# Antibody swaps against an archaeal polymerase nucleotidyl transferase domain-containing protein

Target: MSLDYFKEEWERRINMLKNARQYLKVIKRVCVNEISAECKVILFGSVARGNYRLDSDVDVLVIVPNIKDEWDRSKISVKLHKAINAWDPFEIHVITPEEYKNWYSKFIDIWEEIT

Starting antibody Fv, with heavy (HC) and light (LC) chains each numbered sequentially: VH: EVKLEESGGGLVQPGGSMKLSCAASGFGFNIHIMDWVRQSPEKGLEWVAEIINAPYISAIHYAESVKGRFTVSRDDSKSSVYLQMNSLRAEDTGIYYCSGDDFEYWGQGTLVTVSA VL: QVVLTQSPGIMSASPGEKVTITCSASSSVGEMYWFQQKPGTSPKLWIYSTSNLASGVPARFRGSGSGTSYSLTISRMEAEDAATYYCQQGSSLPPTFGGGTKLEIK

A model of the two together, with the target as the first chain:
């Protein structure tokens, strides 16, 4: 792989980390309009804390009521990634309100809800 | 531009096995979602299997009619997806397409004929 | 699984005529996809997420619907639109396709 390829991927990644919230607003809009009006999007992890490294992920919770099965969860994730035209560096966790309450809310320290 | 090309089809007896390949061309095999779809005059278009391999998602699903007989796999170093078909039946006859990115890209198909 | 029933199975239309193809789902789905296929070729994504035209699709095409009732409309038939059109849902496992509508030019 050429040095130019690594440079372009590094710059793309840095740009997405810096502008993470703008991408998450697109995710929120698509989720609310096309998946569930009750959809919530939460940024957490090092980007939310403000101490991310250049190899960090953008950690995202997308809270959707009435996820039927793993197929449905997978297709929601795919739809949101396609909406922002990016996979790396976004780590999108598609979860139910019960999964948030019973599990994630107990382990997240600093977070920001995207509106 | 991504292009998909299926290969490995042909004539096979009932109960036999066959392995299909789907080669993606284009730089950086960035298609995270790959599906196999078959087409026959009797059943039309019929989804067969899906494999997802993305940074935070890994999933494999099969149509009920092929579960236990077919196995989908991928080799990212070769930009390829495979469909191993075992215990083939006459009703498995059809043109097999590989498709990428939620059916956005399609190959030209490879014919599989299961006949005594 | 969700059964998609297309109507009509075959139809003919004159140039300039409005064409409507319907797709009825056996249970509610969140959105519908449409594919165009011409003889000897693979299917092509034509309409995605119910109403969005895929790249290169002429503006005379329109998709609409919700729940169990979806349609593809051509405002003015052209000879190049002669093809078979398939609806497809991926909202529920397994993804399923309609039986197709063969559209012919008169």
């Amino acid at each position: 792989m050429s040095l130019d390829y690594f440079k372009e991927e590094w710059e793309r990644r840095i740009n997405m980390l810096k502008n993470a919230r703008q991408y998450l607003k697109v995710i929120k809009r698509v989720c609310v309009n096309e998946i569930s009006a009750e959809c919530k999007v939460i940024l957490f992890g090092s980007v939310a804390r403000g101490n991310y490294r250049l190899d960090s992920d953008v950690d995202v919770l997308v809270i959707v009521p009435n996820i039927k099965d793993e197929w449905d969860r997978s297709k929601i994730s795919v739809k949101l990634h396609k909406a922002i035209n990016a996979w790396d560096p976004f780590e999108i966790h598609v979860i139910t309100p019960e999964e948030y309450k019973n599990w994630y809310s107990k382990f997240i320290d600093i977070w920001e809800e995207i509106t | 531009e991504v292009k998909l090309e299926e290969s490995g089809g042909g004539l096979v007896q009932p109960g036999g096995s066959m392995k299909l390949s789907c080669a993606a061309s284009g730089f950086g095999f960035n298609i995270h979602i790959m599906d196999w779809v078959r087409q026959s005059p009797e059943k039309g278009l019929e989804w067969v299997a899906e494999i997802i391999n993305a940074p935070y998602i890994s999933a494999i699903h099969y149509a009920e009619s092929v579960k236990g007989r077919f196995t989908v796999s991928r080799d990212d170093s070769k930009s390829s997806v495979y469909l191993q078909m075992n215990s083939l039946r006459a009703e498995d006859t059809g043109i097999y397409y590989c498709s990428g990115d939620d059916f956005e890209y399609w190959g030209q198909g490879t014919l599989v004929t299961v006949s005594a | 699984q969700v059964v998609l029933t297309q109507s009509p199975g075959i139809m003919s239309a004159s140039p300039g005529e409005k064409v409507t193809i319907t797709c009825s789902a056996s249970s509610s789905v969140g959105e519908m996809y449409w594919f165009q296929q011409k003889p000897g070729t693979s299917p092509k994504l034509w309409i995605y997420s119910t109403s969005n035209l895929a790249s290169g699709v002429p503006a005379r095409f329109r998709g609409s619907g919700s729940g169990t009732s979806y349609s593809l409309t051509i405002s003015r038939m052209e000879a190049e639109d002669a093809a078979t059109y398939y609806c497809q849902q991926g909202s529920s496992l397994p993804p399923t396709f309609g039986g197709g509508t063969k559209l012919e030019i008169k």

All structures and binding outcomes here are predicted rather than measured.

## Candidate 1: HC F29S and LC L93S

This binder carries HC F29S and LC L93S and is predicted to outperform the starting design, our first reference. LC Ser93 keeps leucine's contact with target Trp71 and adds backbone and side-chain hydrogen bonds to target Asp72. Neither residue at HC 29 touches the target consistently. The new bonds plausibly help, but the swaps come together and the pose shifts, so credit is uncertain. Both are carried forward.

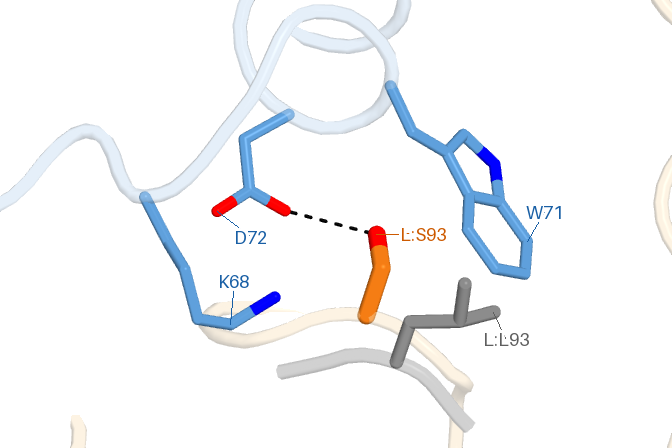
LC L93S near target Lys68, Trp71 and Asp72, with the old side chain gray (overlaid on the new pose), the new orange and the target blue. The close-ups each come from a single predicted structure, whose polar contacts are dashed; the text follows the consensus of the predictions, so the two can differ.

## Candidate 2: HC D101P and LC S93T

According to the model, HC D101P with LC S93T decreases binding. Proline removes the salt bridge from HC Asp101 to target Lys82. LC Thr93 rests against target Trp71 and Lys75 but, despite its hydroxyl, loses the bonds to Asp72. The pose also moves, and either polar loss could matter. The reference stays.

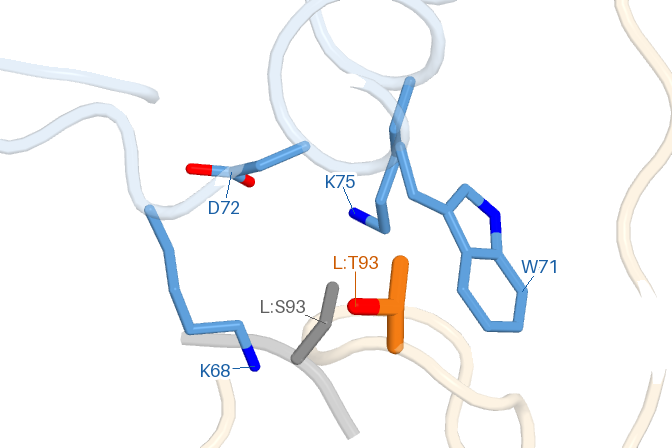
LC S93T with target Lys68, Trp71, Asp72 and Lys75.

## Candidate 3: HC D102Y and LC P94D

The HC D102Y, LC P94D variant's predicted binding falls far below the reference's. HC Tyr102 lies against target Lys75 and Lys79 and bonds to their backbone, but cannot replace aspartate's salt bridge to Lys75. HC Glu50 loses its bridge to that lysine too. LC Asp94 only grazes target Trp71, where proline made good contact. Lost charge pairing and lost packing probably both contribute.

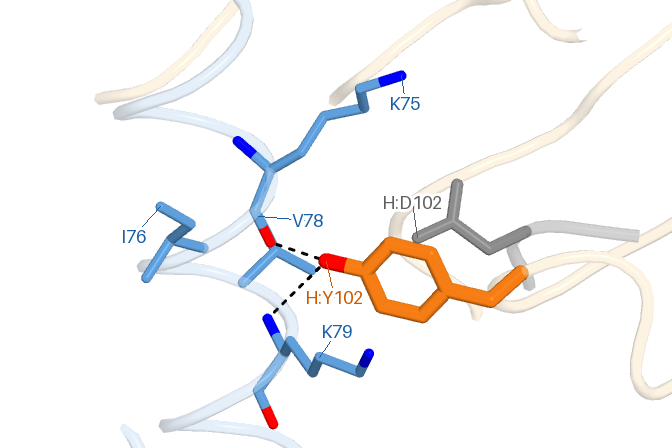
HC D102Y with target Lys75, Ile76, Val78 and Lys79.

## Candidate 4: HC I57V and HC D102S

Carrying HC I57V and HC D102S, the binder is expected to underperform the reference. The shorter HC Val57 touches target Ser74 instead of Trp87, while neutral HC Ser102 gives up the salt bridge to target Lys75. A new hydrogen bond from LC Ser92 to target Lys68 apparently cannot compensate.

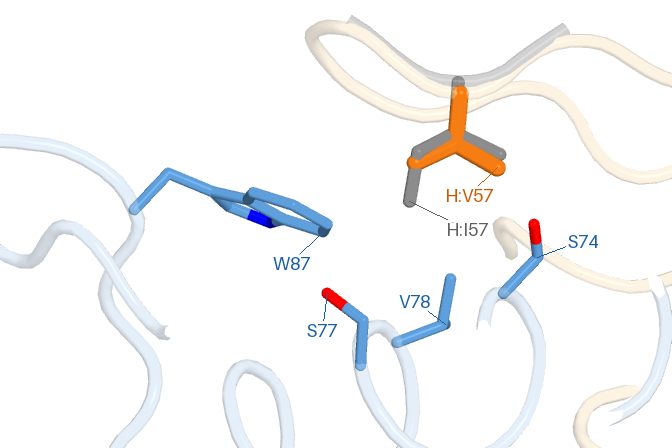
HC I57V with target Ser74, Ser77, Val78 and Trp87.

## Candidate 5: HC P55I

In the model, HC P55I alone sharply decreases binding. HC Pro55 sits against target Trp87, whereas isoleucine merely brushes target Asp88. HC Ile57 also loses contact with that tryptophan. Proline's rigid ring may shape the loop in a way that hydrophobic bulk cannot, and it stays.

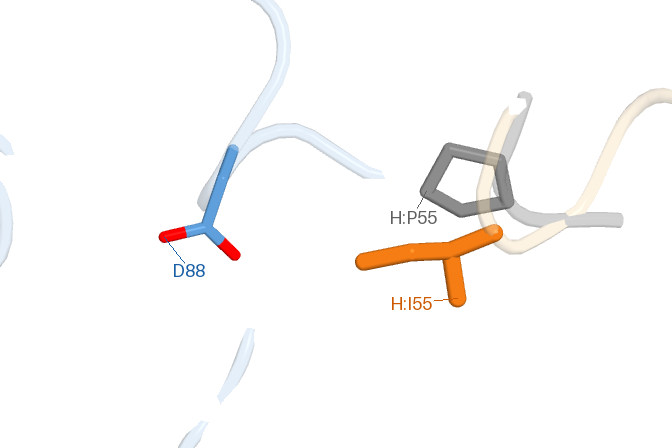
HC P55I near target Asp88, with the old binder overlaid on the new pose.

## Candidate 6: LC E31F

The LC E31F variant's computed binding surpasses the reference's. Glutamate's salt bridge to target Lys79 gives way to a phenyl ring lying along target Asn33, Glu34 and Ile35. Covering this patch seems worth more than the charge pair, perhaps also because an acid is poorly placed near target Glu34. This candidate becomes the reference.

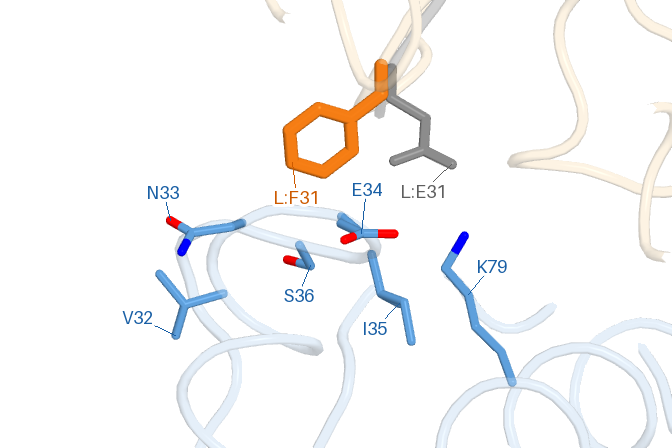
LC E31F with target Val32 through Ser36 and Lys79.

## Candidate 7: LC S91P and LC P95G

With LC S91P and LC P95G, the binder is predicted to trail the reference. LC 91 trades a glancing contact with target Asp72 for packing against Ile35. However, LC Gly95 has no side chain to replace proline against target Trp71, and LC Ser93 loses a hydrogen bond to target Asp72. These losses appear to outweigh the gains.

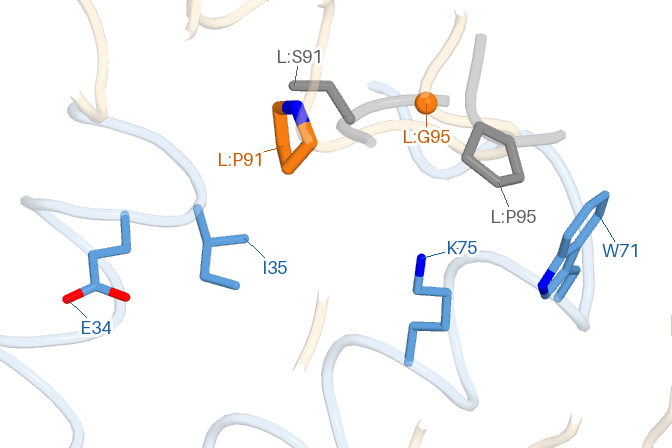
LC S91P and LC P95G with target Glu34, Ile35, Trp71 and Lys75.

## Candidate 8: HC E50G and HC D102W

The model indicates that HC E50G with HC D102W weakens binding. Glycine gives up HC Glu50's hydrogen bond and most of its contact with target Trp71, and each swap removes a salt bridge to target Lys75. HC Trp102 spreads across target Lys75, Val78 and Lys79, but bulk seems a poor substitute for charge here.

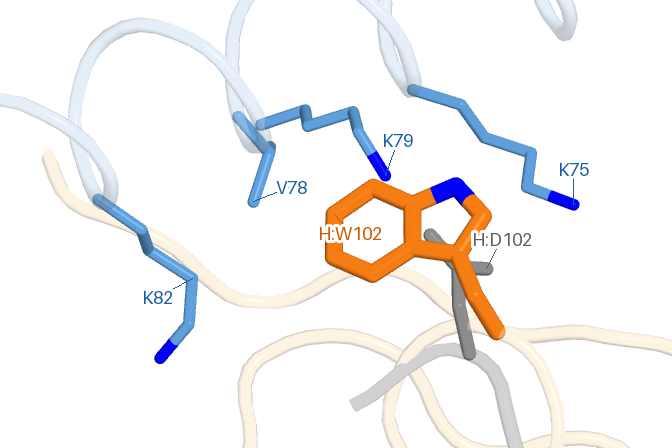
HC D102W with target Lys75, Val78, Lys79 and Lys82.

## Candidate 9: HC E50D

The HC E50D variant's modelled binding falls short of the reference's. Aspartate still touches and hydrogen-bonds target Trp71 but no longer reaches Lys75. HC Asp102 also loses its bridge to that lysine, and LC Pro95 leaves target Trp71. Since this lone swap preserves charge, glutamate's extra methylene probably matters.

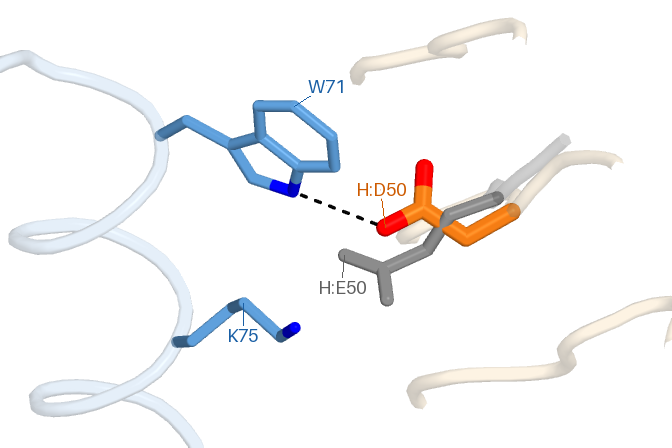
HC E50D with target Trp71 and Lys75.

## Candidate 10: HC H32S

Here the binder carries HC H32S and roughly matches the reference in predicted binding. Histidine leans on target Val78, which the smaller serine scarcely reaches. That contact therefore seems to contribute little. The reference keeps histidine.

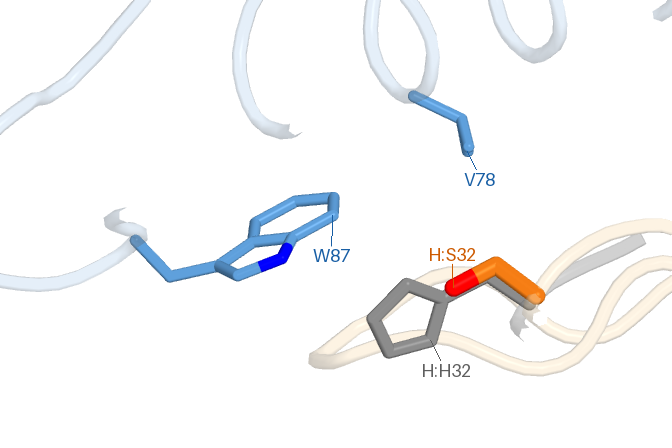
HC H32S with target Val78 and Trp87.

## Candidate 11: LC Y33L and LC P95R

According to the model, LC Y33L with LC P95R greatly decreases binding. In the reference, LC Tyr33 lightly touches target Glu34 and Lys79, and LC Pro95 rests on target Trp71. The candidate cannot be placed reliably on the target, so its contacts cannot explain the drop.

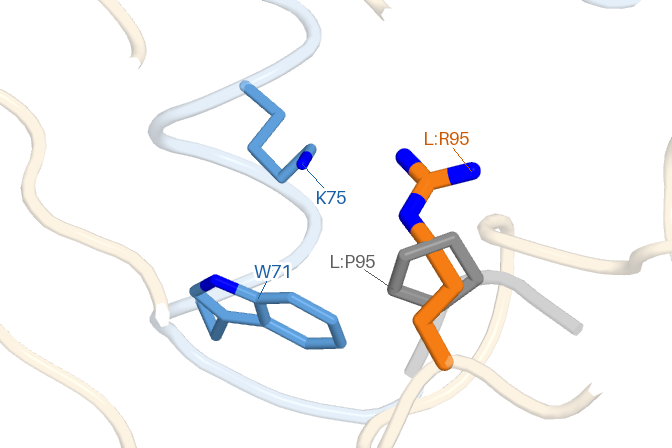
LC P95R with target Trp71 and Lys75.

## Candidate 12: HC I57E and HC E104D

The HC I57E, HC E104D variant is expected to bind less well than the reference. HC Glu57 keeps isoleucine's contacts with target Ser74 and Trp87, adding a hydrogen bond to Ser74 and contact with Val78. The shorter HC Asp104 loses the salt bridge to target Lys82. That loss, or placing a charge against nonpolar surface, may be responsible.

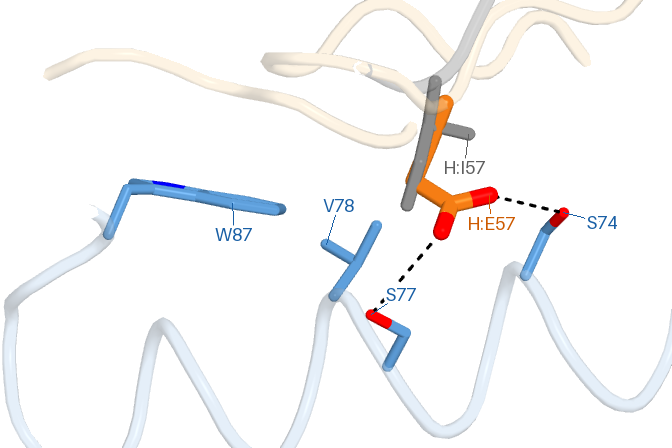
HC I57E with target Ser74, Ser77, Val78 and Trp87.

## Candidate 13: HC H32Y and LC G30S

Bearing HC H32Y and LC G30S, the binder is predicted to outperform the reference. HC Tyr32 retains histidine's contact with target Val78, extends to Lys82 and Trp87, and hydrogen-bonds the latter. LC Ser30 bonds to the backbone of target Ile35, where glycine made no lasting contact. Either gain could explain the result, which comes despite HC Glu104 losing its bridge to target Lys82. Both swaps join the reference.

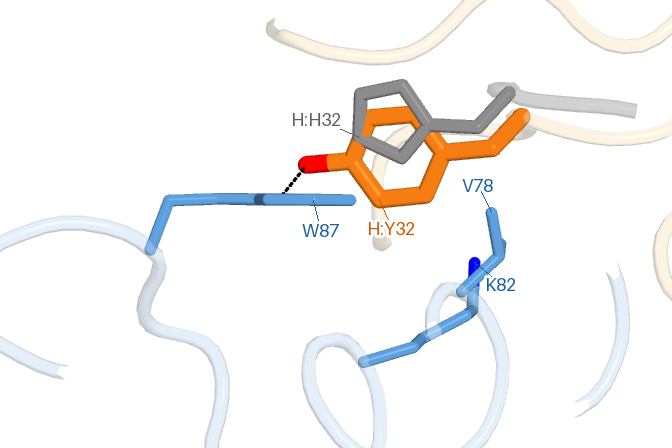
HC H32Y with target Val78, Lys82 and Trp87.

## Candidate 14: HC I33M and LC S93M

In the model, HC I33M with LC S93M reduces binding. HC Met33 touches target Lys75 and Val78, as isoleucine does. LC Met93 keeps the backbone bonds to target Lys68 and Asp72 and packs more widely, but lacks serine's side-chain bond to Asp72. This suggests that the hydroxyl matters, though the paired swap leaves room for doubt.

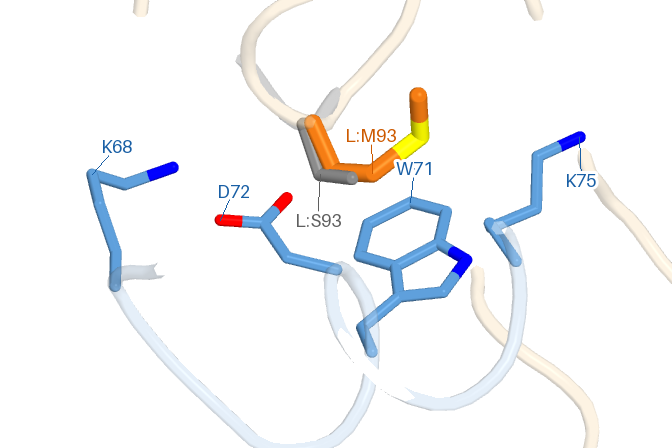
LC S93M with target Lys68, Trp71, Asp72 and Lys75.

## Candidate 15: HC E50W and LC S49Y

The HC E50W, LC S49Y variant's computed binding is far weaker than the reference's. HC Trp50 still touches target Trp71 but forfeits the hydrogen bond to it and the salt bridge to Lys75. LC Tyr49 replaces serine's bond to the target Asn33 backbone with packing against Asn33 and Glu34, while LC Phe31 loses part of its footprint. Both rings may be too bulky for these polar roles.

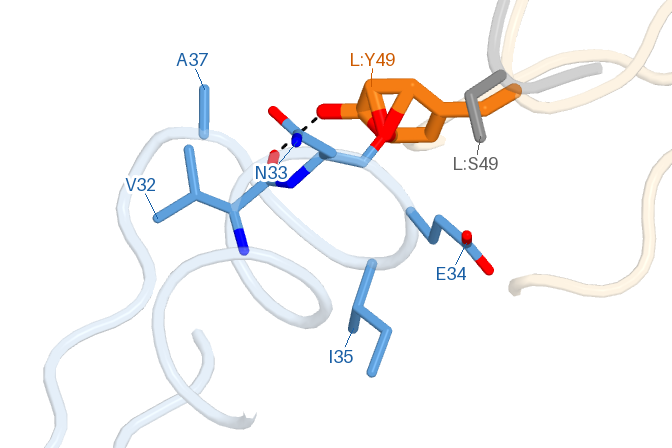
LC S49Y with target Val32 through Ile35 and Ala37.

## What this target wants from a binder

The best design is candidate 13, predicted to bind far better than the start. It carries HC F29S and H32Y with LC G30S, E31F and L93S.

Final sequence: VH: EVKLEESGGGLVQPGGSMKLSCAASGFGSNIYIMDWVRQSPEKGLEWVAEIINAPYISAIHYAESVKGRFTVSRDDSKSSVYLQMNSLRAEDTGIYYCSGDDFEYWGQGTLVTVSA VL: QVVLTQSPGIMSASPGEKVTITCSASSSVSFMYWFQQKPGTSPKLWIYSTSNLASGVPARFRGSGSGTSYSLTISRMEAEDAATYYCQQGSSSPPTFGGGTKLEIK

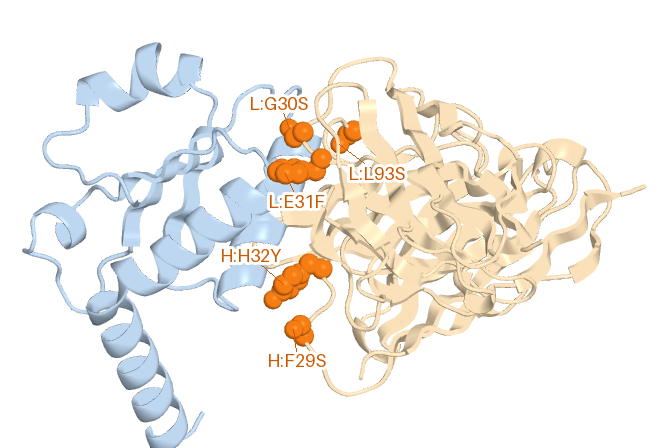
The final complex, with the target pale blue, the binder pale orange and the swapped side chains as orange spheres.

The predictions favor acids facing target Lys75, Lys79 and Lys82: a full-length glutamate at HC 50 and aspartates at HC 101 and 102. They also favor snug packing around the target's tryptophans, with LC Pro94 and Pro95 against Trp71, and HC Tyr32, Pro55 and Ile57 against Trp87. Along target Asn33 to Ser36, they prefer an aromatic ring at LC 31, with LC Ser30 and Ser49 bonding to the target backbone. LC Ser93 supplies a small polar partner for target Asp72.

Single swaps support HC Glu50, HC Pro55 and LC Phe31 most directly, while the other preferences are inferred from pairs. The predictions discourage shortening or neutralizing the central acids, replacing the prolines beside the tryptophans, and trading a well-placed serine for bulk.